# Substitutions in a minibinder against a RelE/ParE family toxin

The target is a RelE/ParE family toxin from a type II toxin-antitoxin system of Pseudomonadota, possibly one domain of the full protein.

Target sequence: MTLEPVSGAAKRAFDKLPKDAKEDFAKALQDVMNGRTPSMDFNPLNDLGKGIKGVIELKINGSPAYRTVYVAKFNNKVYLLHAFTKTTNGVDKQAMSVVVKRYKEIPK

The starting design is a helical minibinder of 90 residues: MPIEEFTADFKRRYINSVRWLFEIISDEGARRELIRNLEEALRKGELAARLEKAGIPTAARREKGSTLESLEELIEEAKRLIREMKRAVA

Predicted complex (target, then binder):
Amino acid sequence: MTLEPVSGAAKRAFDKLPKDAKEDFAKALQDVMNGRTPSMDFNPLNDLGKGIKGVIELKINGSPAYRTVYVAKFNNKVYLLHAFTKTTNGVDKQAMSVVVKRYKEIPK
Amino acid sequence: MPIEEFTADFKRRYINSVRWLFEIISDEGARRELIRNLEEALRKGELAARLEKAGIPTAARREKGSTLESLEELIEEAKRLIREMKRAVA
């Protein structure tokens, strides 16, 4: 499988994470590229709307907590959709809106 | 699904993915796995090039506009990247 950000905005969001978080996520994404389950906490995101499937949230827990969201689609491609710092209960809705928007940007 | 079954991972996007992850990851074990996986993909690309020289179509060559010459260029690019990565973990 190949790995790429869906857009420059998605890449910039990932690039903003701390170095240690990026490395942990990158190692988990390497597992995904090799057809393995990621070697970190993750959550399937099943409630993003009709027709949105295969979306996975990678999780670094703690204070602060971090998230990286990807989709594995047909044609052996992994798209990085979003990455963010999770600070409060309310922040997840905005991040999920970004994920949905960028899912729709994936080339058909 | 006629495309890319044998050589699905040996393409420009895959080489770029490996390069990107290698730049982020400092862990030696994870870096060595990236090298091993790129070497495996390269072996598949080299097999595809040999088959196409013998007149046997491959999934990698069946894309519109792709050529044996473009496959050979990817082979050389992958070889260069492998040398760079091995040097970095030595």
């Amino acid at each position: 499988m190949t790995l790429e950000p869906v857009s420059g905005a998605a890449k910039r969001a990932f690039d903003k994470l701390p170095k240690d978080a990026k490395e942990d996520f990158a190692k988990a994404l390497q597992d995904v590229m090799n057809g393995r389950t990621p070697s970190m906490d993750f959550n399937p995101l099943n409630d993003l709307g009709k027709g949105i499937k295969g979306v996975i949230e990678l999780k670094i827990n703690g204070s602060p907590a971090y998230r990286t969201v990807y989709v594995a689609k047909f044609n052996n491609k992994v798209y990085l959709l979003h990455a963010f710092t999770k600070t409060t209960n309310g922040v997840d809705k905005q991040a999920m809106s970004v994920v949905v928007k960028r899912y729709k940007e994936i080339p058909k | 699904m006629p495309i890319e079954e044998f050589t699905a991972d040996f393409k420009r996007r895959y080489i770029n993915s490996v390069r990107w992850l290698f730049e982020i990851i400092s862990d030696e074990g994870a870096r060595r796995e990236l090298i091993r996986n790129l070497e495996e993909a390269l072996r598949k690309g080299e097999l595809a090039a040999r088959l196409e020289k013998a007149g046997i179509p491959t999934a990698a060559r069946r894309e519109k506009g792709s050529t044996l010459e473009s496959l050979e260029e990817l082979i050389e690019e992958a070889k260069r990247l492998i040398r760079e990565m091995k040097r970095a973990v030595a």

The site spans the target's N-terminal strand, a helical face running from K22 to N34, and nearby strand and loop residues. All structures and outcomes here are computed rather than measured, and may be mistaken. Substitutions are always in the binder, and each mutant is compared with its parent, the best design so far.

## A30→R and E52→V

A30, in the binder's second helix, rests against target K27 and makes a backbone hydrogen bond to target Q30. E52 has no steady contact. The predicted effect of the pair is stronger binding, and this mutant becomes the parent.

R30 keeps alanine's contacts, hydrogen-bonds to target Q30 and the K27 backbone, and forms a salt bridge with target D31, despite lying near target R36. V52 stays off the interface. Arginine's reach plausibly explains the gain, though neither substitution is tested alone.

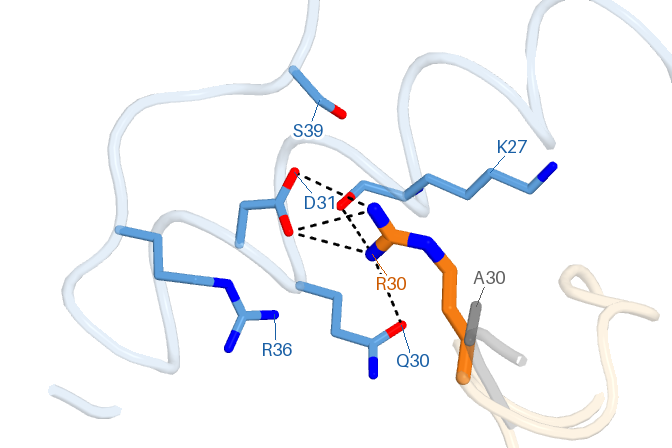
A30→R with target K27, Q30, D31, R36 and S39; close-ups show the old side chain in gray, the new in orange and target residues in blue. Throughout, dashed lines are the polar contacts of just the one model drawn; a bond that most other predictions lack is treated as absent in the text.

## Y14→W, W20→F and E33→Q

In the first helix, Y14 touches target T2, and W20 lies against target L3, P5, K11, F14 and L80. E33, in the second, hydrogen-bonds to target Q30, touches N34 and pairs with R36. The prediction is a large regression from the parent.

W14 adds target M1 and M33, but F20 loses P5 and L80, and Q33 loses the salt bridge and hydrogen bond. The smaller ring and the missing charge may both contribute.

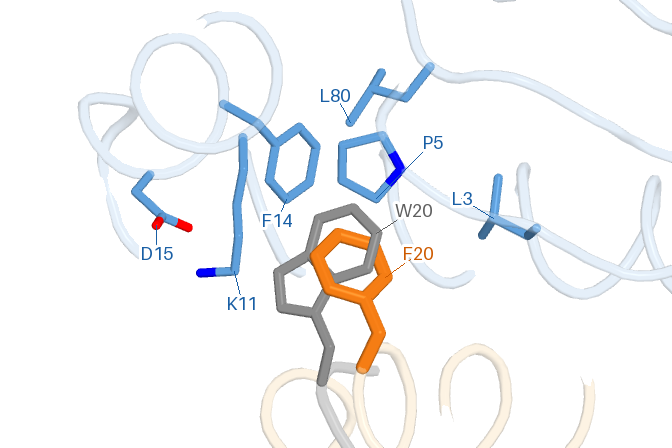
W20→F with target L3, P5, K11, F14, D15 and L80.

## L34→V

L34, in the second helix, leans on target Q30. Swapped into the parent, valine impairs predicted binding.

V34 only grazes that glutamine, and binder L21 and I25 lose contact with target Q30 and K27 respectively. The shorter, branched side chain probably loosens the surrounding packing.

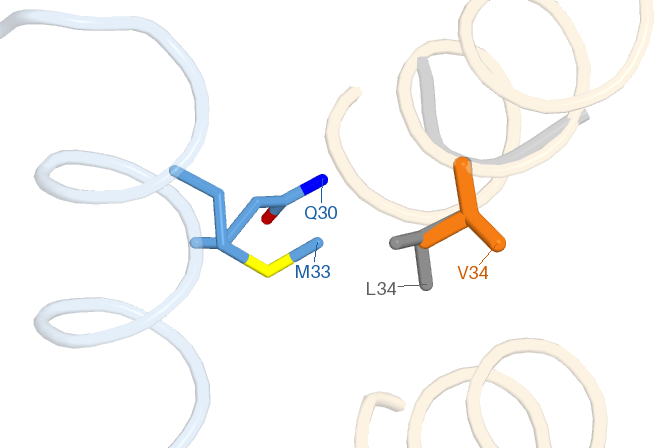
L34→V with target Q30 and M33.

## K44→T, S66→T and E72→R

These positions lie in the second helix, a loop and the third helix, and none steadily touches the target. Modelled binding rises, and all three substitutions pass into the new parent.

The new residues are also off the interface. Contacts shift along the first helix, bringing binder K11 near target K77, but they do not explain the gain.

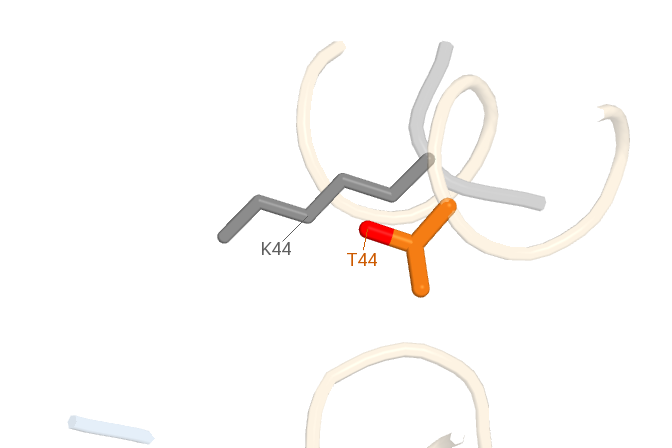
K44→T, with no target residue close enough to draw.

## L21→I, I24→Q and E33→L

First-helix L21 touches target L3, A26 and Q30, while I24 covers target K22, E23 and A26. E33 has its polar links to target Q30 and R36. Against the parent, this mutant loses on predicted affinity.

I21 keeps the same partners, Q24 trades target K22 and E23 for F14, and L33 makes neither polar link. Changed packing at 24 or the lost charge at 33 could be responsible.

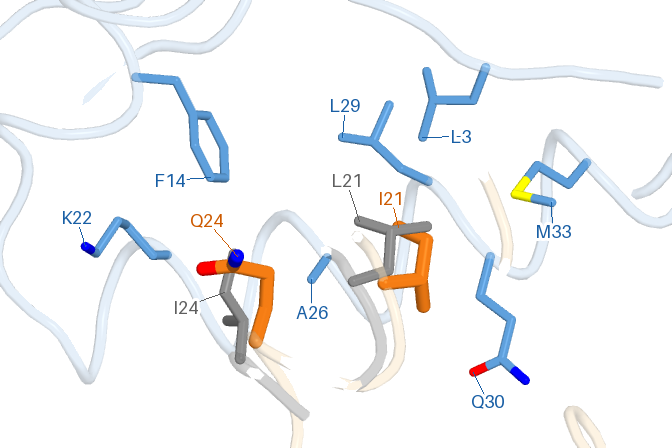
L21→I and I24→Q with target L3, F14, K22, A26, L29, Q30 and M33.

## R13→I, R30→Y and N37→Q

First-helix R13 pairs with target E4, and R30 bonds to target K27, Q30 and D31. Second-helix N37 touches target M33 and hydrogen-bonds to N34. The predicted effect is weaker binding.

I13 touches target T2 instead, and Q37 keeps its hydrogen bond but leaves M33. Y30 hydrogen-bonds to target D31 but cannot form a salt bridge, one possible cost among several.

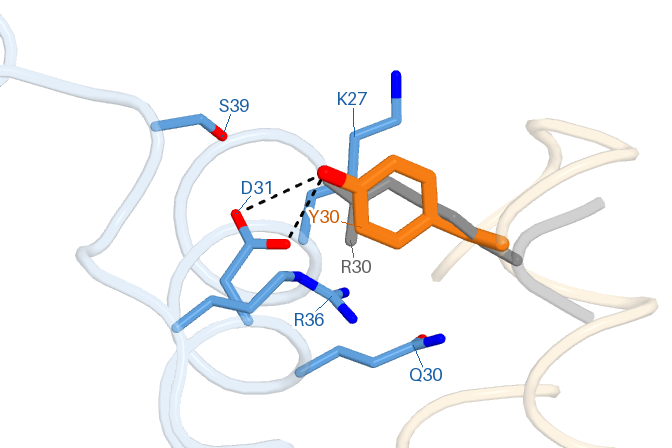
R30→Y with target K27, Q30, D31, R36 and S39.

## S26→D, L51→D and E63→A

S26, in the loop between the first two helices, hydrogen-bonds to target E23 through both backbone and side chain. L51 and E63 make no steady contact. The prediction shows about no change, so the parent stays.

D26 keeps the backbone bond and gains a salt bridge with target K19, but puts a negative charge beside E23. These effects may cancel. D51 and A63 remain off the interface.

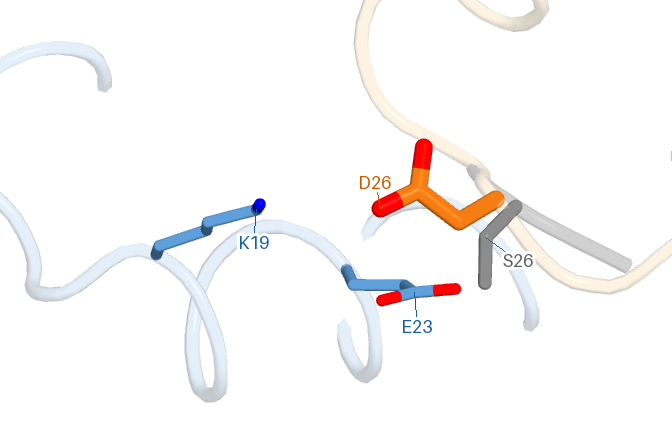
S26→D with target K19 and E23.

## D9→S, Y14→L and I25→E

D9, in the first helix, touches target T2, and Y14 now spans target T2, L3 and M33. Loop residue I25 sits on target A26 and K27. Together the substitutions severely impair modelled binding.

S9 loses contact, L14 merely brushes target M1 and T2, and E25 keeps only K27. Binder S26 also loses its backbone bond to target E23. Less hydrophobic coverage in both regions is a likely cause.

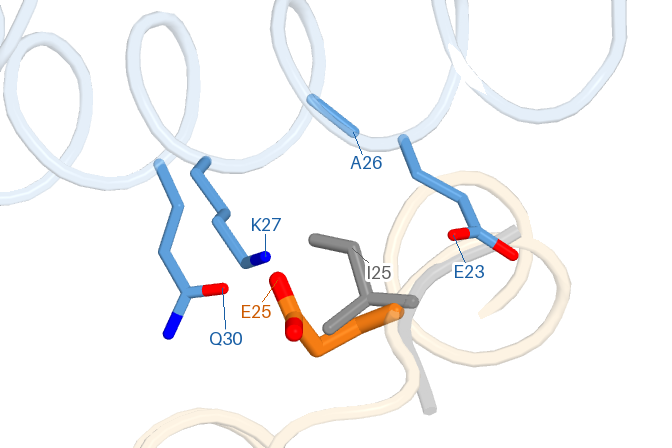
I25→E with target E23, A26, K27 and Q30.

## R13→Y, R30→E and L34→A

R13 and R30 form salt bridges with target E4 and D31, and L34 leans on target Q30. Predicted binding drops sharply.

The mutant cannot be placed reliably on the target, so there are no contacts to read. Glutamate near target D31 could be repulsive, and alanine removes most of leucine's packing surface, but both explanations are inferences.

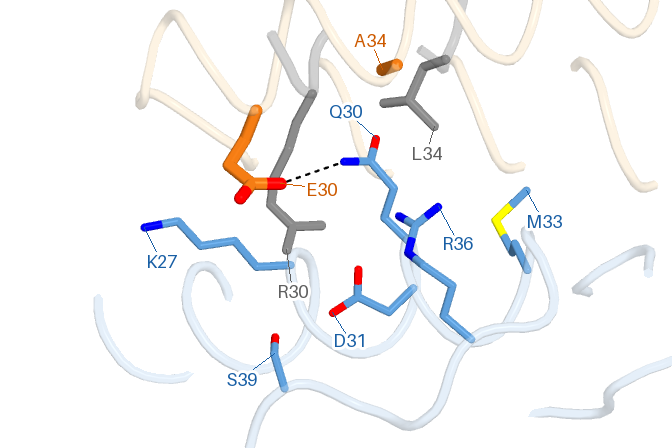
R30→E and L34→A with target K27, Q30, D31, M33, R36 and S39.

## L34→Y

Here a bulky aromatic replaces the leucine beside target Q30. The mutant loses heavily to the parent on predicted affinity.

Y34 touches target M33 instead of Q30. Since the smaller valine also lowers predicted binding, the position seems to need a particular shape as well as hydrophobicity.

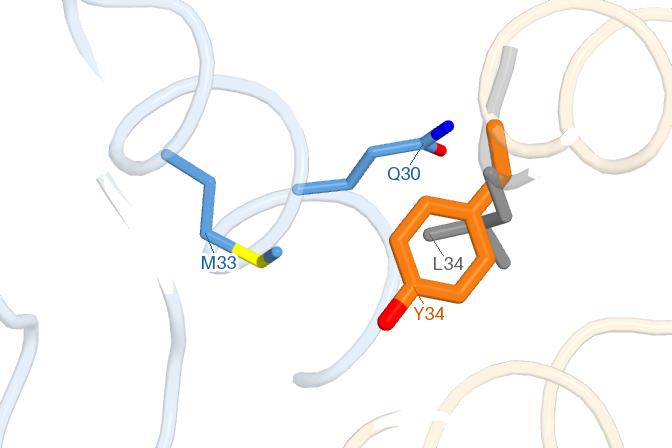
L34→Y with target Q30 and M33.

## S26→N, R30→I and L34→Q

S26 bonds to target E23, R30 to target K27, Q30 and D31, and L34 rests on that same Q30. The computed effect is much weaker binding.

N26 keeps only the backbone bond, and I30 only touches target K27. Q34 gains a hydrogen bond to target Q30, which apparently cannot offset the polar contacts lost at 26 and 30.

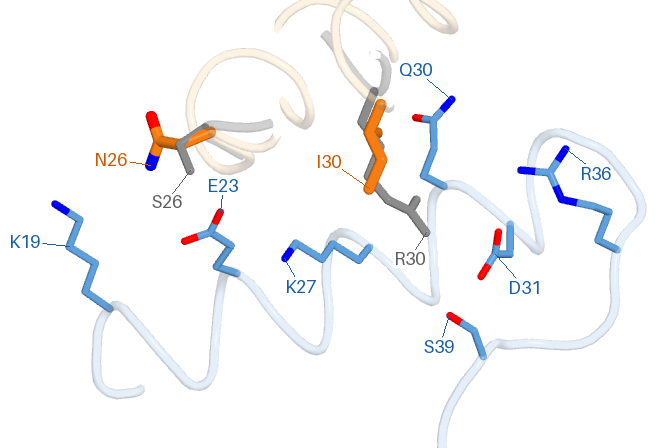
R30→I and S26→N with target K19, E23, K27, Q30, D31, R36 and S39.

## T7→S

T7, in the loop before the first helix, has no steady target contact. Predicted binding is essentially unchanged, and the parent is kept.

S7 is likewise off the interface, so the lost methyl group probably matters little. Nearby contacts with target T2, E4 and K77 reshuffle without evident consequence.

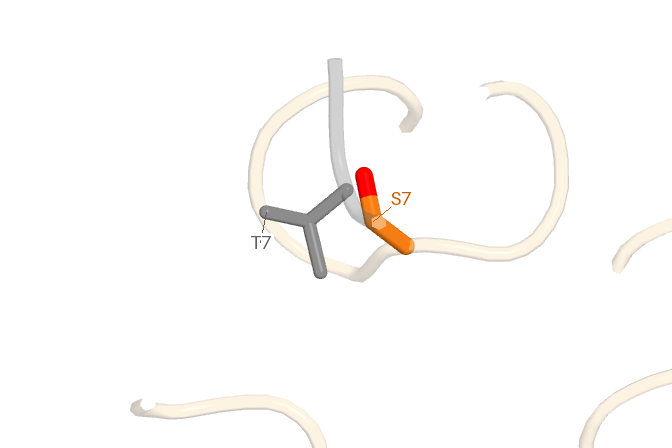
T7→S, with no target residue close enough to draw.

## Y14→L, D27→V and E33→Q

Y14 covers target T2, L3 and M33, loop residue D27 grazes target E23, and E33 bonds to target Q30 and R36. Swapped into the parent, these substitutions impair computed binding.

All three new residues make only marginal contact. The losses at 14 and 33 resemble those in earlier weakened mutants, though neither is isolated.

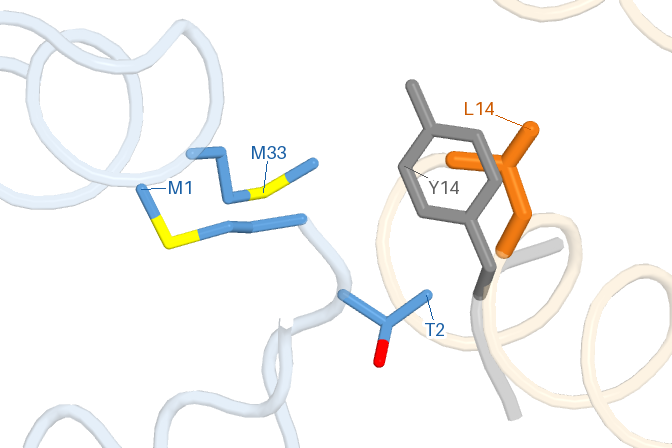
Y14→L with target M1, T2 and M33, the old binder overlaid on the new pose.

## V18→I

V18, in the first helix, has no steady target contact. With isoleucine, modelled binding holds about steady, and the substitution is not retained.

I18 just reaches target M33, probably burying too little surface to matter.

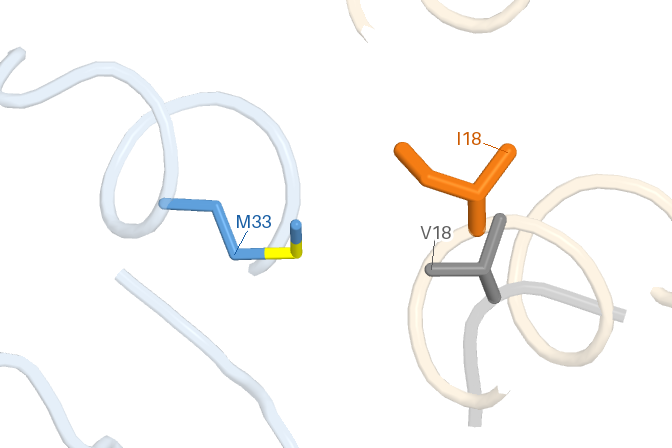
V18→I with target M33.

## R13→P

R13 lies against target E4 and forms a salt bridge with it. Proline roughly ties with the parent on predicted affinity and is not carried forward.

P13 touches target T2, while binder D9 gains a hydrogen bond to the target M1 backbone and binder S17 settles against target L3 and M33. Although proline usually disrupts helices, these adjustments may compensate. The salt bridge appears dispensable.

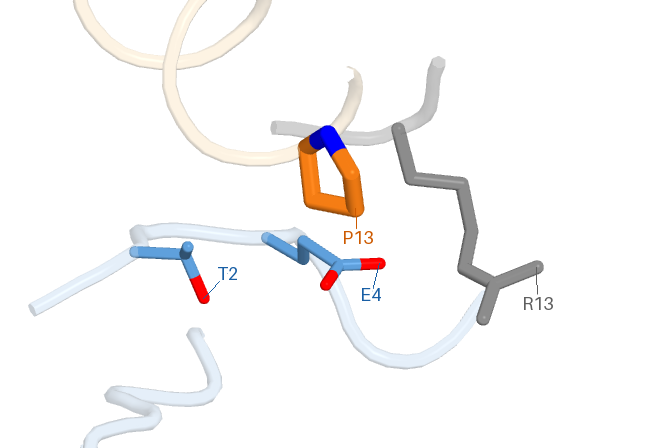
R13→P with target T2 and E4.

## K11→F

Binder K11, in the first helix, sits near the like charge of target K77. The predicted effect of phenylalanine is stronger binding, and the substitution is kept.

F11 has no steady target contact, but binder M1 now touches target N76 and binder F10 touches target T2. Relief of repulsion is plausible but uncertain, since the two lysines also separate in mutants with no predicted gain.

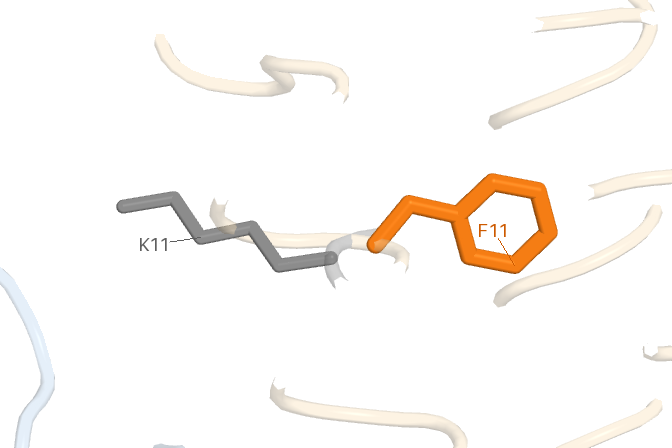
K11→F, with the old binder overlaid on the new pose and no target residue close enough to draw.

## The resulting design

The K11→F mutant is the best overall and also carries A30→R, K44→T, E52→V, S66→T and E72→R. It is predicted to bind far better than the start, with a confidently modelled interface.

Final sequence: MPIEEFTADFFRRYINSVRWLFEIISDEGRRRELIRNLEEALRTGELAARLVKAGIPTAARREKGTTLESLRELIEEAKRLIREMKRAVA

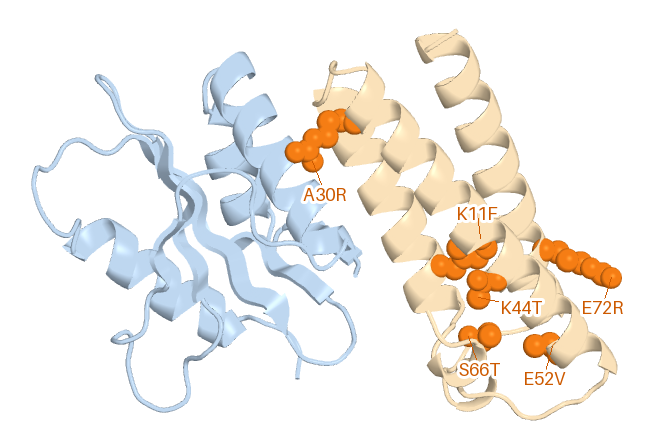
The final complex, with the target pale blue, the binder pale orange and side chains that differ from the start as orange spheres.

## What this target wants

The predictions favor a largely hydrophobic face on the binder's first helix and following loop. W20 covers target L3, P5 and F14, and L21, I24 and I25 surround target A26. Y14 meets the target's N-terminus, S17 hydrogen-bonds to the target L3 backbone, and S26 to target E23.

On the second helix they favor a long, positive side chain at 30 for target D31, an acid at 33 for target R36, and leucine at 34 against target Q30. Leucine has the most direct support, since valine and tyrosine each lower predicted binding alone. Every mutant replacing Y14, W20, I24, I25, R30 or E33 also fares worse, but always with other substitutions present.

Positions 7, 13 and 18 tolerate the single changes tried, and phenylalanine is favored over lysine at 11. The predictions argue against resizing L34, reducing the hydrophobic face, or removing the charges at 30 and 33.